Scientist: The target is a DUF2249 domain-containing protein from Bacteroidota, possibly just one domain of it, and the binder is an antibody Fv.

Target sequence: MPTEKQEEIILNIPKVEPQQKHALIFKVFETQQPGASFIIHNNHDPKPVFYQLQALHGDTFSWDYLQQGPQWWDIRVSKNLESSK

Starting Fv: VH: EVQLVQSGAEVKKPGASVKVSCKASGYSISGSNLHWVRQAPGQGLEWIGGIDVGNDETKYRQKFQGRVTMTADTSTSTVYMELSSLRSEDTAVYYCARLQFVISGGYITYTITVWGQGTLVTVSS VL: DVQVTQSPSSLSASVGDRVTITCRSSQSLDDSDGDSGLSWYLHKPGKAPQLLIYEIDSQASGVPDRFSGSGSGTDFTLTISSLQPEDFATYYCMQSRGLRLTFGQGTKVEIK

In silico complex, binder last:
């Protein structure tokens, strides 16, 4: 109903408890439908997350900087459409 | 880049209706929330209502309940606001606005991240 | 609906001045049972509003450092640390509890 988050959400990472930041990003990624995206908003480059997603999921997603510092990083993470034919 | 592009200015007589369109590009409006806000001359911003495109649920400010209808057409990536029984005080610039959900751990907030360019609706006899 | 009230309604300032605008809500926005937030927008005549601050103190992408937000409960503040020529505009706070939006009446910042 109204609580289902089907749209592109923003993760406001600086307000997330430090030990929960990666878990939240990974949970959102793993529950994301093919072709969907979300935005990481952070006060430093979350590039380690890119490498971790790539290690776990391969080339199943794209990573697009919308803002690349110096104060804020905004990244759109998009899950690829499935091509399993 | 996300953009919201609205239909052009309208001139209406009292008692008529107006339907303003808002076409989205740069993202899928499926499951998104789009809201409408107006500004009458010399006045501040006033929320009219919003639509959850995913389930077509609407919320309207009470003063507009019964006069406003918001709809969406996902095939054209367009949302509409129709305001009926127009009065001179409905003269305003009408904005569509994308409301995004922001997650900060255990809670969700809502913010307007993208605004349309505005549509002037003039109601005069 | 939750109401928000801004203060002052207008102010005059010079380039380089520190400007403070307050917003008060009729209910606490700290309620953990409701999804709510306070955001700030800049609006110039003939242009669409622009998001400055969301979730009380989070700067939107591309917004200069001089804009900051603070507050809790019912009392919130937008601060412009060193006013620039492009900052003469009307500023609005907005609350969004329950996907029902209310704006403050606006604060017009004018050149002195």
């Amino acid at each position: 109903m109204p609580t289902e988050k089907q749209e592109e959400i923003i993760l406001n990472i600086p307000k997330v408890e430090p030990q929960q930041k990666h878990a939240l990003i990974f949970k959102v990624f793993e529950t994301q439908q093919p072709g969907a995206s979300f935005i990481i908003h952070n006060n430093h480059d979350p590039k380690p997350v890119f490498y971790q997603l790539q290690a776990l999921h391969g080339d199943t997603f794209s990573w697009d900087y919308l803002q690349q510092g110096p104060q804020w990083w905004d990244i759109r993470v998009s899950k690829n459409l499935e091509s399993s034919k | 880049e996300v953009q919201l592009v609205q239909s052009g200015a309208e001139v209406k007589k009292p008692g008529a209706s107006v339907k303003v369109s808002c076409k989205a590009s740069g993202y899928s409006i499926s499951g998104s929330n789009l809201h409408w806000v107006r500004q009458a001359p010399g006045q501040g911003l006033e929320w009219i209502g919003g639509i959850d495109v995913g389930n077509d649920e609407t919320k309207y400010r009470q003063k507009f309940q019964g006069r406003v209808t918001m709809t969406a057409d996902t095939s054209t990536s367009t949302v509409y606001m129709e305001l009926s029984s127009l009065r001179s005080e409905d003269t305003a610039v009408y904005y569509c606005a994308r409301l995004q959900f922001v997650i900060s751990g255990g809670y969700i907030t809502y913010t307007i991240t993208v605004w349309g360019q505005g549509t002037l609706v003039t109601v005069s006899s | 609906d939750v109401q928000v009230t801004q203060s002052p309604s207008s102010l005059s300032a010079s380039v380089g001045d520190r400007v403070t605008i307050t917003c008060r809500s009729s209910q606490s926005l700290d309620d953990s049972d409701g999804d709510s937030g306070l955001s700030w927008y800049l609006h110039k005549p003939g242009k669409a509003p622009q998001l400055l601050i969301y979730e009380i103190d989070s700067q939107a992408s591309g917004v200069p450092d001089r804009f900051s937000g603070s507050g809790s409960g019912t009392d919130f503040t937008l601060t412009i640390s060193s006013l620039q020529p492009e900052d003469f505009a009307t500023y609005y706070c907005m609350q969004s509890r329950g996907l029902r939006l209310t704006f403050g009446q606006g604060t017009k910042v004018e050149i002195k």

Where do they meet?

Colleague: Mainly along the target's strands. VH CDR-H3 pairs backbone to backbone with target Ile10 and Asn12, while VL CDR-L2 and nearby framework reach Asn12, Lys15, His41, Gln71 and Trp72. Numbering is sequential along each chain. All the structures and binding effects here come from computation, not measurement.

Scientist: What happens with VH asparagine 55 to aspartate, in CDR-H2?

Colleague: Predicted binding is greatly reduced against the starting design, our first reference. The mutation adds a negative charge, but neither residue has a steady contact with the target, so contacts don't explain the drop.

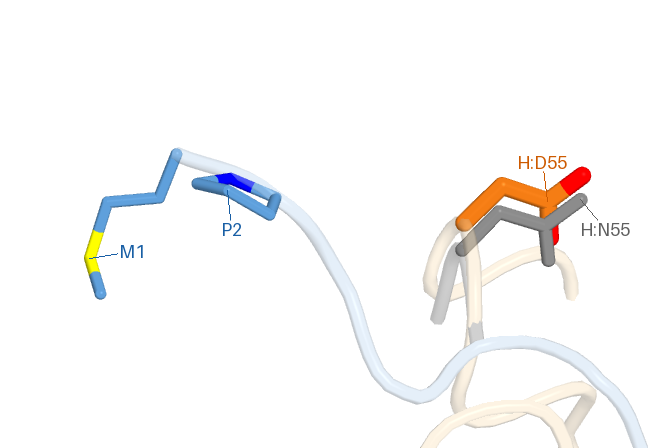
VH asparagine 55 to aspartate, with the old side chain gray, the new one orange, and target Met1 and Pro2 blue. These views use one predicted model apiece and draw its polar contacts as dashes; the discussion ignores those that don't recur across predictions.

Scientist: And VH isoleucine 103 to glutamine, in CDR-H3?

Colleague: That mutant ranks worse. Both residues make backbone hydrogen bonds to target Ile10 and Asn12, but glutamine loses isoleucine's packing against Ile9 and Leu11. A long polar side chain probably suits this hydrophobic patch poorly.

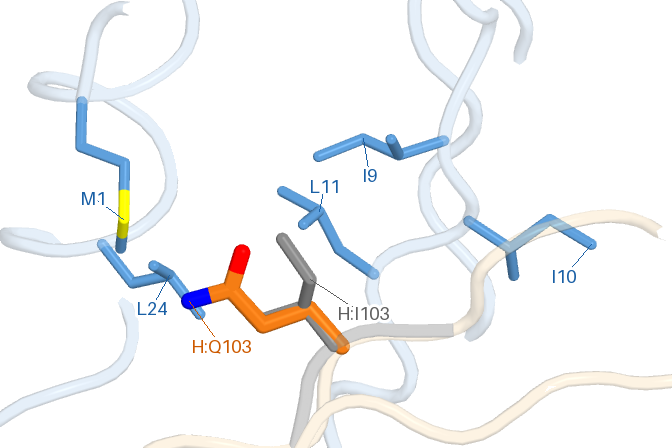
VH isoleucine 103 to glutamine, with target Ile9, Ile10, Leu11 and Leu24.

Scientist: What about VH glutamate 57 to isoleucine in CDR-H2, together with VL aspartate 57 to tryptophan in CDR-L2?

Colleague: The pair is predicted to destabilize the complex greatly. In the reference, VH Glu57 has no lasting target contact, while VL Asp57 forms a salt bridge with target Lys15. Losing that bridge is a plausible cause, but the mutant cannot be placed reliably on the target, and neither mutation appears alone.

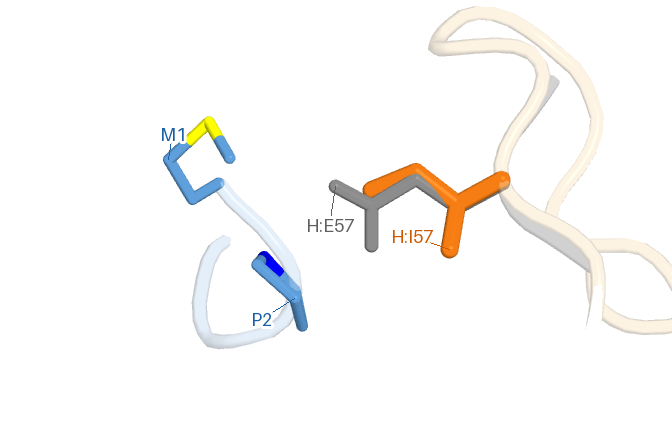
VH glutamate 57 to isoleucine, laid onto the reference pose, with target Met1 and Pro2.

Scientist: Suppose VH asparagine 33 goes to histidine in CDR-H1, and VH isoleucine 103 to leucine.

Colleague: Predicted binding is improved, and this mutant becomes the reference. VH residue 33 only grazes target Glu7, before and after. Leucine keeps isoleucine's backbone bonds and its packing against target Ile9 and Leu11. Its different branching may fit better, but the contacts don't show which mutation helps.

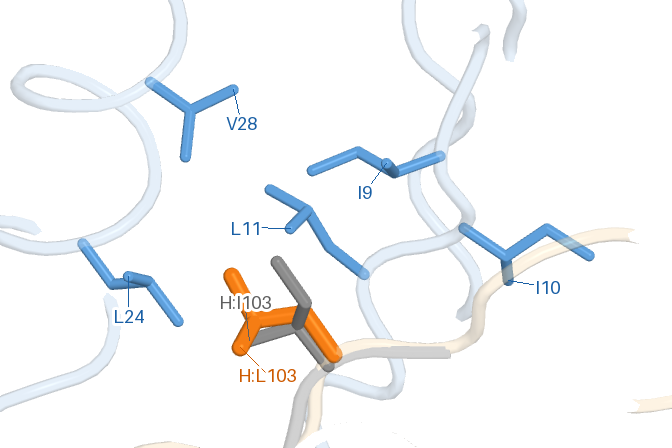
VH isoleucine 103 to leucine, with target Ile9, Ile10, Leu11, Leu24 and Val28.

Scientist: How about VH leucine 103 back to isoleucine, with VL serine 96 to valine in CDR-L3?

Colleague: It ranks far worse. Isoleucine keeps the backbone bonds and still rests against target Leu11, but the Ile9 contact goes, as does VL Gln59's hydrogen bond to target Trp72. Neither residue at VL 96 engages the target steadily, though valine could act indirectly. The two effects can't be separated.

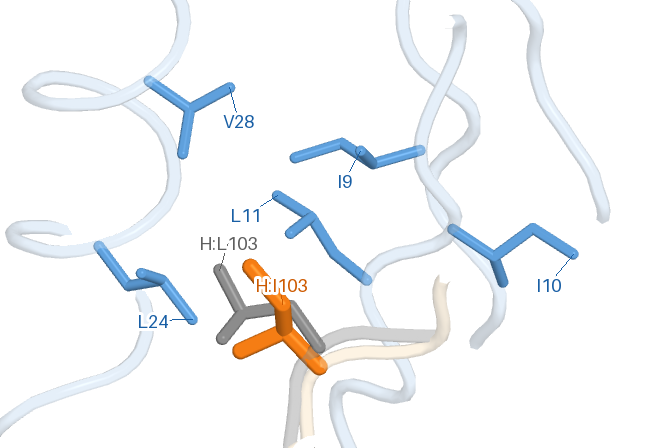
VH leucine 103 to isoleucine, with target Ile9, Ile10, Leu11, Leu24 and Val28.

Scientist: What does VH aspartate 52 to tyrosine do in CDR-H2?

Colleague: It gives a poorer predicted binder. Neither side chain holds a target contact, so the effect may be indirect. Elsewhere, VL Tyr54 gains packing against target Ile10, while VL Gln59 loses its bond to Trp72 and VL Ser61 its contact with Gln67.

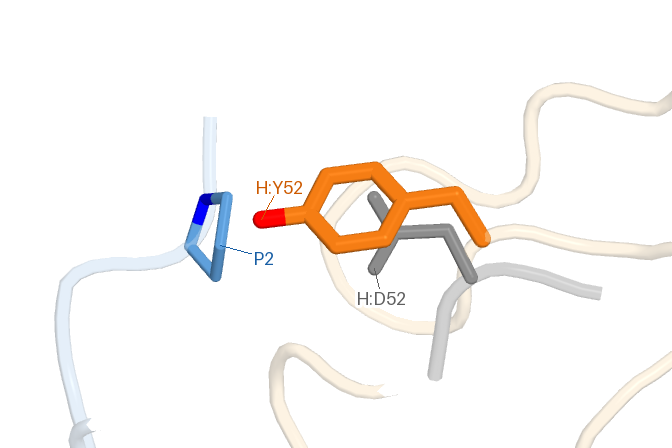
VH aspartate 52 to tyrosine, with target Pro2.

Scientist: And VH phenylalanine 101 to lysine, in CDR-H3?

Colleague: This is predicted to stabilize the complex, and it is carried forward. Phenylalanine lies against target Glu7, whereas lysine lies against Ile9, and both make the backbone bond to Ile10. Lysine plausibly offers a hydrocarbon stem for Ile9 and a positive tip near acidic Glu7, although no salt bridge appears in this model. Other contacts shift too: VH Leu103 leaves Ile9, and VL Ser61 gains a hydrogen bond to the backbone of target Leu66.

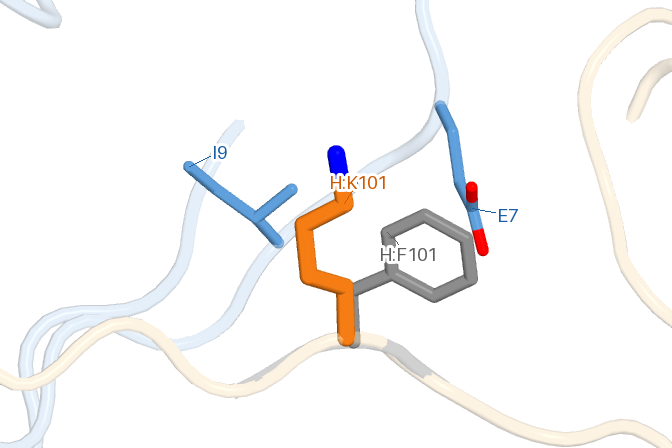
VH phenylalanine 101 to lysine, with target Glu7 and Ile9.

Scientist: In CDR-L2, what about VL serine 61 to aspartate?

Colleague: Predicted binding is reduced. Serine bonds to the backbone of target Leu66 and sits against Asp74. Aspartate still touches Leu66, but loses the hydrogen bond and brings a negative charge close to Asp74, which probably repels it.

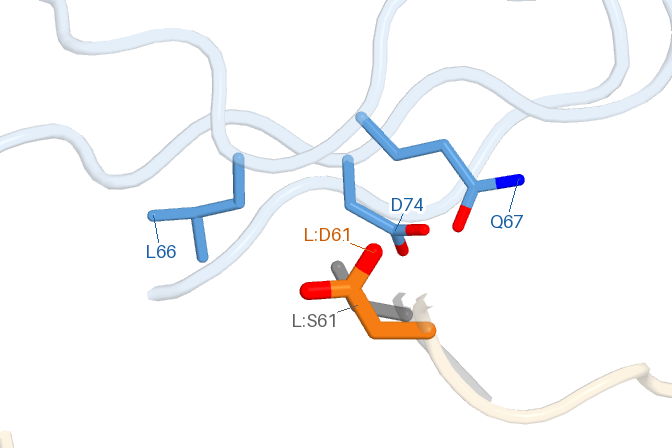
VL serine 61 to aspartate, with target Leu66, Gln67 and Asp74.

Scientist: How does VL tyrosine 54 to phenylalanine fare, in the framework?

Colleague: It is a better predicted binder and the new reference. Tyrosine touches target Ile10 and His41 and hydrogen-bonds to the latter. Without the hydroxyl, the ring lies against Asn12 and His41. VL Gln59 gains hydrogen bonds to target His41 and Trp72, although VL Ser61 and Gly62 lose theirs to Leu66 and Gln67. Giving up the hydroxyl may let the neighboring loop settle more favorably.

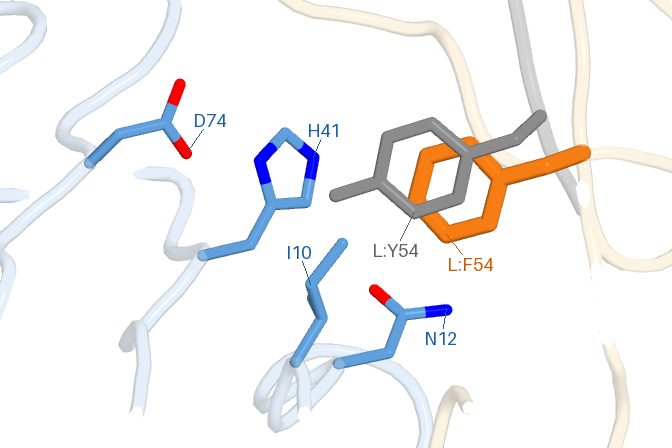
VL tyrosine 54 to phenylalanine, with target Ile10, Asn12, His41 and Asp74.

Scientist: And VL phenylalanine 54 to histidine?

Colleague: That ranks worse. Histidine keeps the contact with target Asn12 but loses His41, which both six-membered rings reach. The smaller, more polar ring probably covers this surface less well.

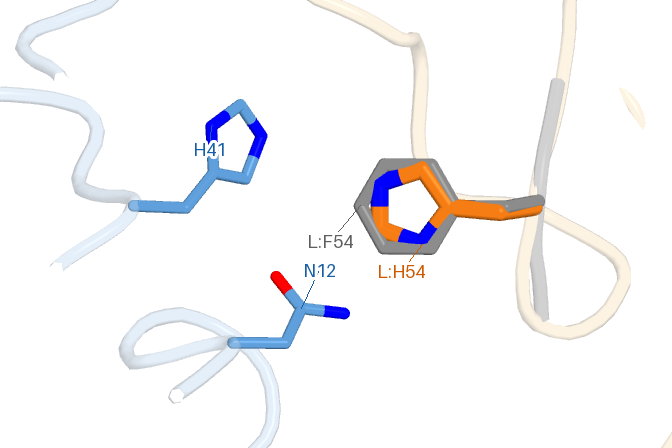
VL phenylalanine 54 to histidine, with target Asn12 and His41.

Scientist: What about VH lysine 101 to aspartate, plus VL glutamate 55 to tyrosine in CDR-L2?

Colleague: Predicted binding is sharply reduced. In the current reference, VH Lys101 lies against target Glu7 and Ile9 and forms a salt bridge with Glu7. Aspartate keeps only the backbone bond to Ile10 and puts like charges together. VL Tyr55 still touches target Lys15, but loses glutamate's hydrogen bonds to Asn12 and Lys15. Both mutations could contribute.

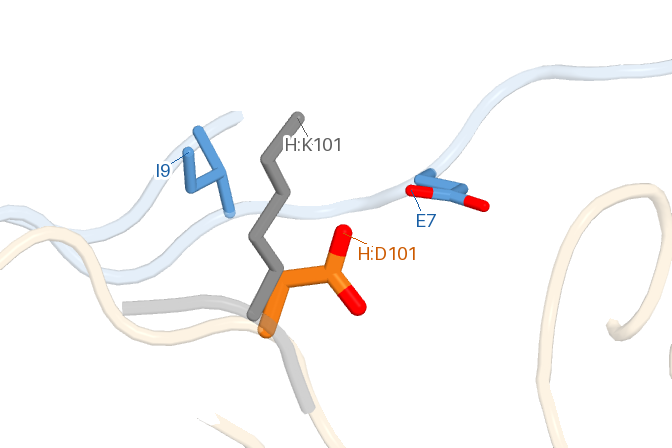
VH lysine 101 to aspartate, with target Glu7 and Ile9.

Scientist: Take VH serine 30 to alanine in CDR-H1, with VH leucine 103 to threonine.

Colleague: Predicted binding is essentially unchanged, so the reference stays. Alanine touches target Lys5 as serine does. Threonine keeps the backbone bonds and trades packing against target Leu11 and Leu24 for Ile9. VH Gln100 also gains a hydrogen bond to target Glu8, and VH Ser104 a contact with Lys15, which may compensate.

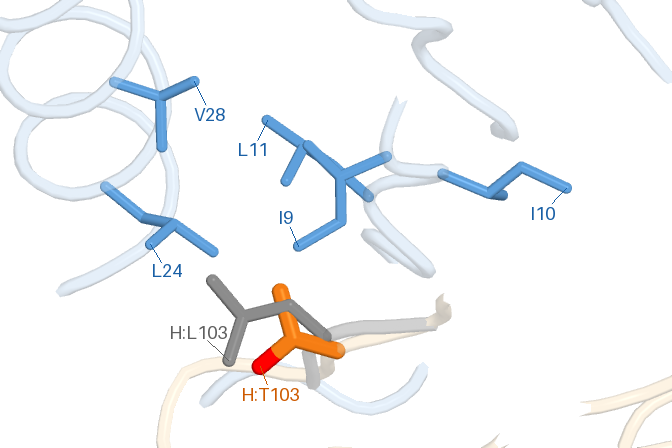
VH leucine 103 to threonine, with target Ile9, Ile10, Leu11, Leu24 and Val28.

Scientist: What comes of VL alanine 60 to tyrosine, in CDR-L2?

Colleague: A poorer predicted binder. Alanine brushes target Trp72, tyrosine finds no stable partner, and neighboring VL Ser61 loses contact with target Gln67. The added bulk may disturb the loop.

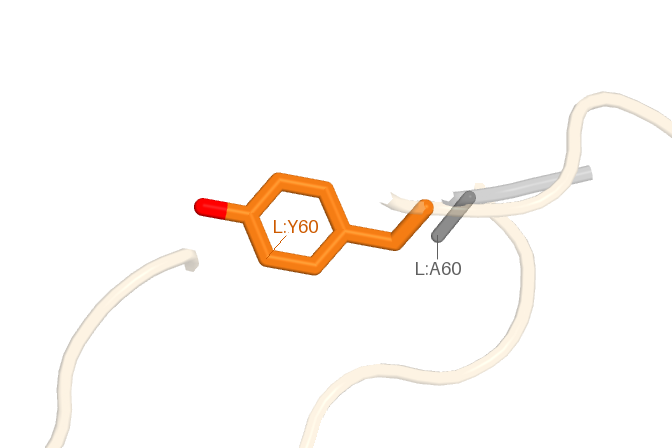
VL alanine 60 to tyrosine, with no target residue close enough to be drawn.

Scientist: And VH serine 104 to aspartate in CDR-H3, with VL serine 61 to leucine?

Colleague: Together they are predicted to destabilize the complex. VH Asp104 rests against target Lys15, which serine only skims. VL Leu61 touches target Leu66, Gln67 and Asp74, but lacks the hydrogen bond that serine makes to Asp74 in this reference. VL Phe54 also loses its contact with target Asn12, and VL Gln59 its bond to His41. These losses may outweigh the added packing, though neither mutation can be singled out.

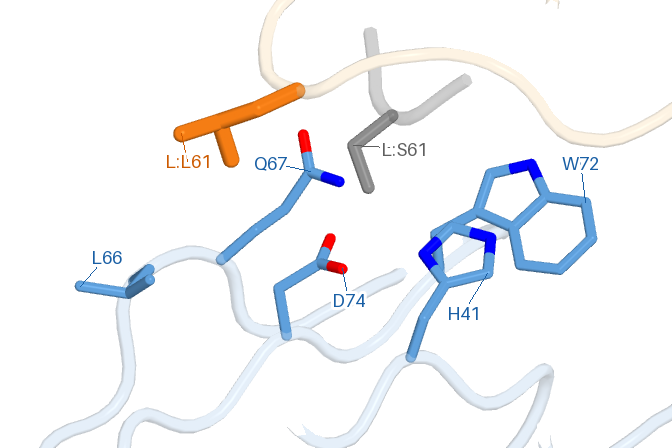
VL serine 61 to leucine, with target His41, Leu66, Gln67, Trp72 and Asp74.

Scientist: What about VH serine 30 to threonine?

Colleague: It ranks about level with the reference and is not kept. Both residues touch target Lys5, and the extra methyl group seems to add little.

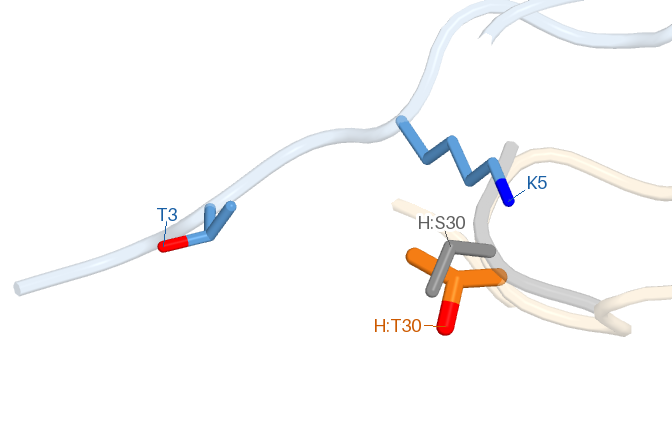
VH serine 30 to threonine, with target Thr3 and Lys5.

Scientist: Which design is best overall?

Colleague: The one combining VH asparagine 33 to histidine, phenylalanine 101 to lysine and isoleucine 103 to leucine with VL tyrosine 54 to phenylalanine. It ranks far better than the start, and its interface is predicted with confidence.

Final Fv: VH: EVQLVQSGAEVKKPGASVKVSCKASGYSISGSHLHWVRQAPGQGLEWIGGIDVGNDETKYRQKFQGRVTMTADTSTSTVYMELSSLRSEDTAVYYCARLQKVLSGGYITYTITVWGQGTLVTVSS VL: DVQVTQSPSSLSASVGDRVTITCRSSQSLDDSDGDSGLSWYLHKPGKAPQLLIFEIDSQASGVPDRFSGSGSGTDFTLTISSLQPEDFATYYCMQSRGLRLTFGQGTKVEIK

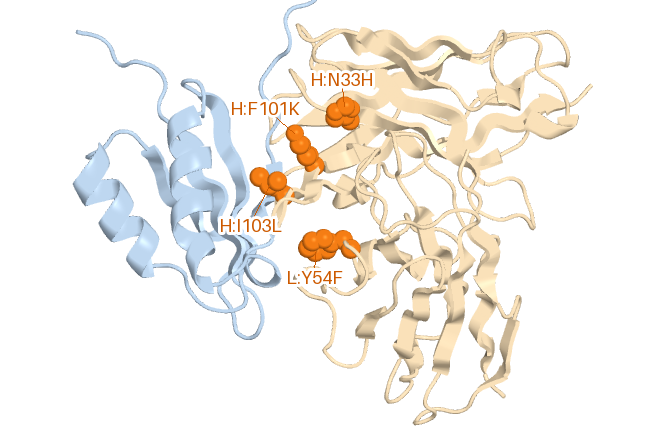
The whole final complex, with the target pale blue, the binder pale orange, and side chains that differ from the start as orange spheres.

Scientist: So what does this target want from a binder?

Colleague: In VH, the predictions favor a CDR-H3 whose backbone pairs with target Ile10 and Asn12, with positive Arg98 and Lys101 facing target Glu8 and Glu7. At VH 103 they favor a side chain that packs against the hydrophobic patch, such as leucine, with threonine tolerated in one double mutant.

In VL, they favor phenylalanine at 54 against target His41, and a small, neutral hydrogen-bonding serine at 61. The best design also retains VL Glu55, Asp57 and Ser58 around target Asn12 and Lys15, and VL Gln59 against target Trp72.

The predictions argue against glutamine at VH 103, histidine at VL 54, tyrosine at VL 60, and negative charge beside target Asp74 or, less certainly, Glu7. They also suggest caution in CDR-H2, where mutants rank worse even though the mutated positions make no steady contact with the target.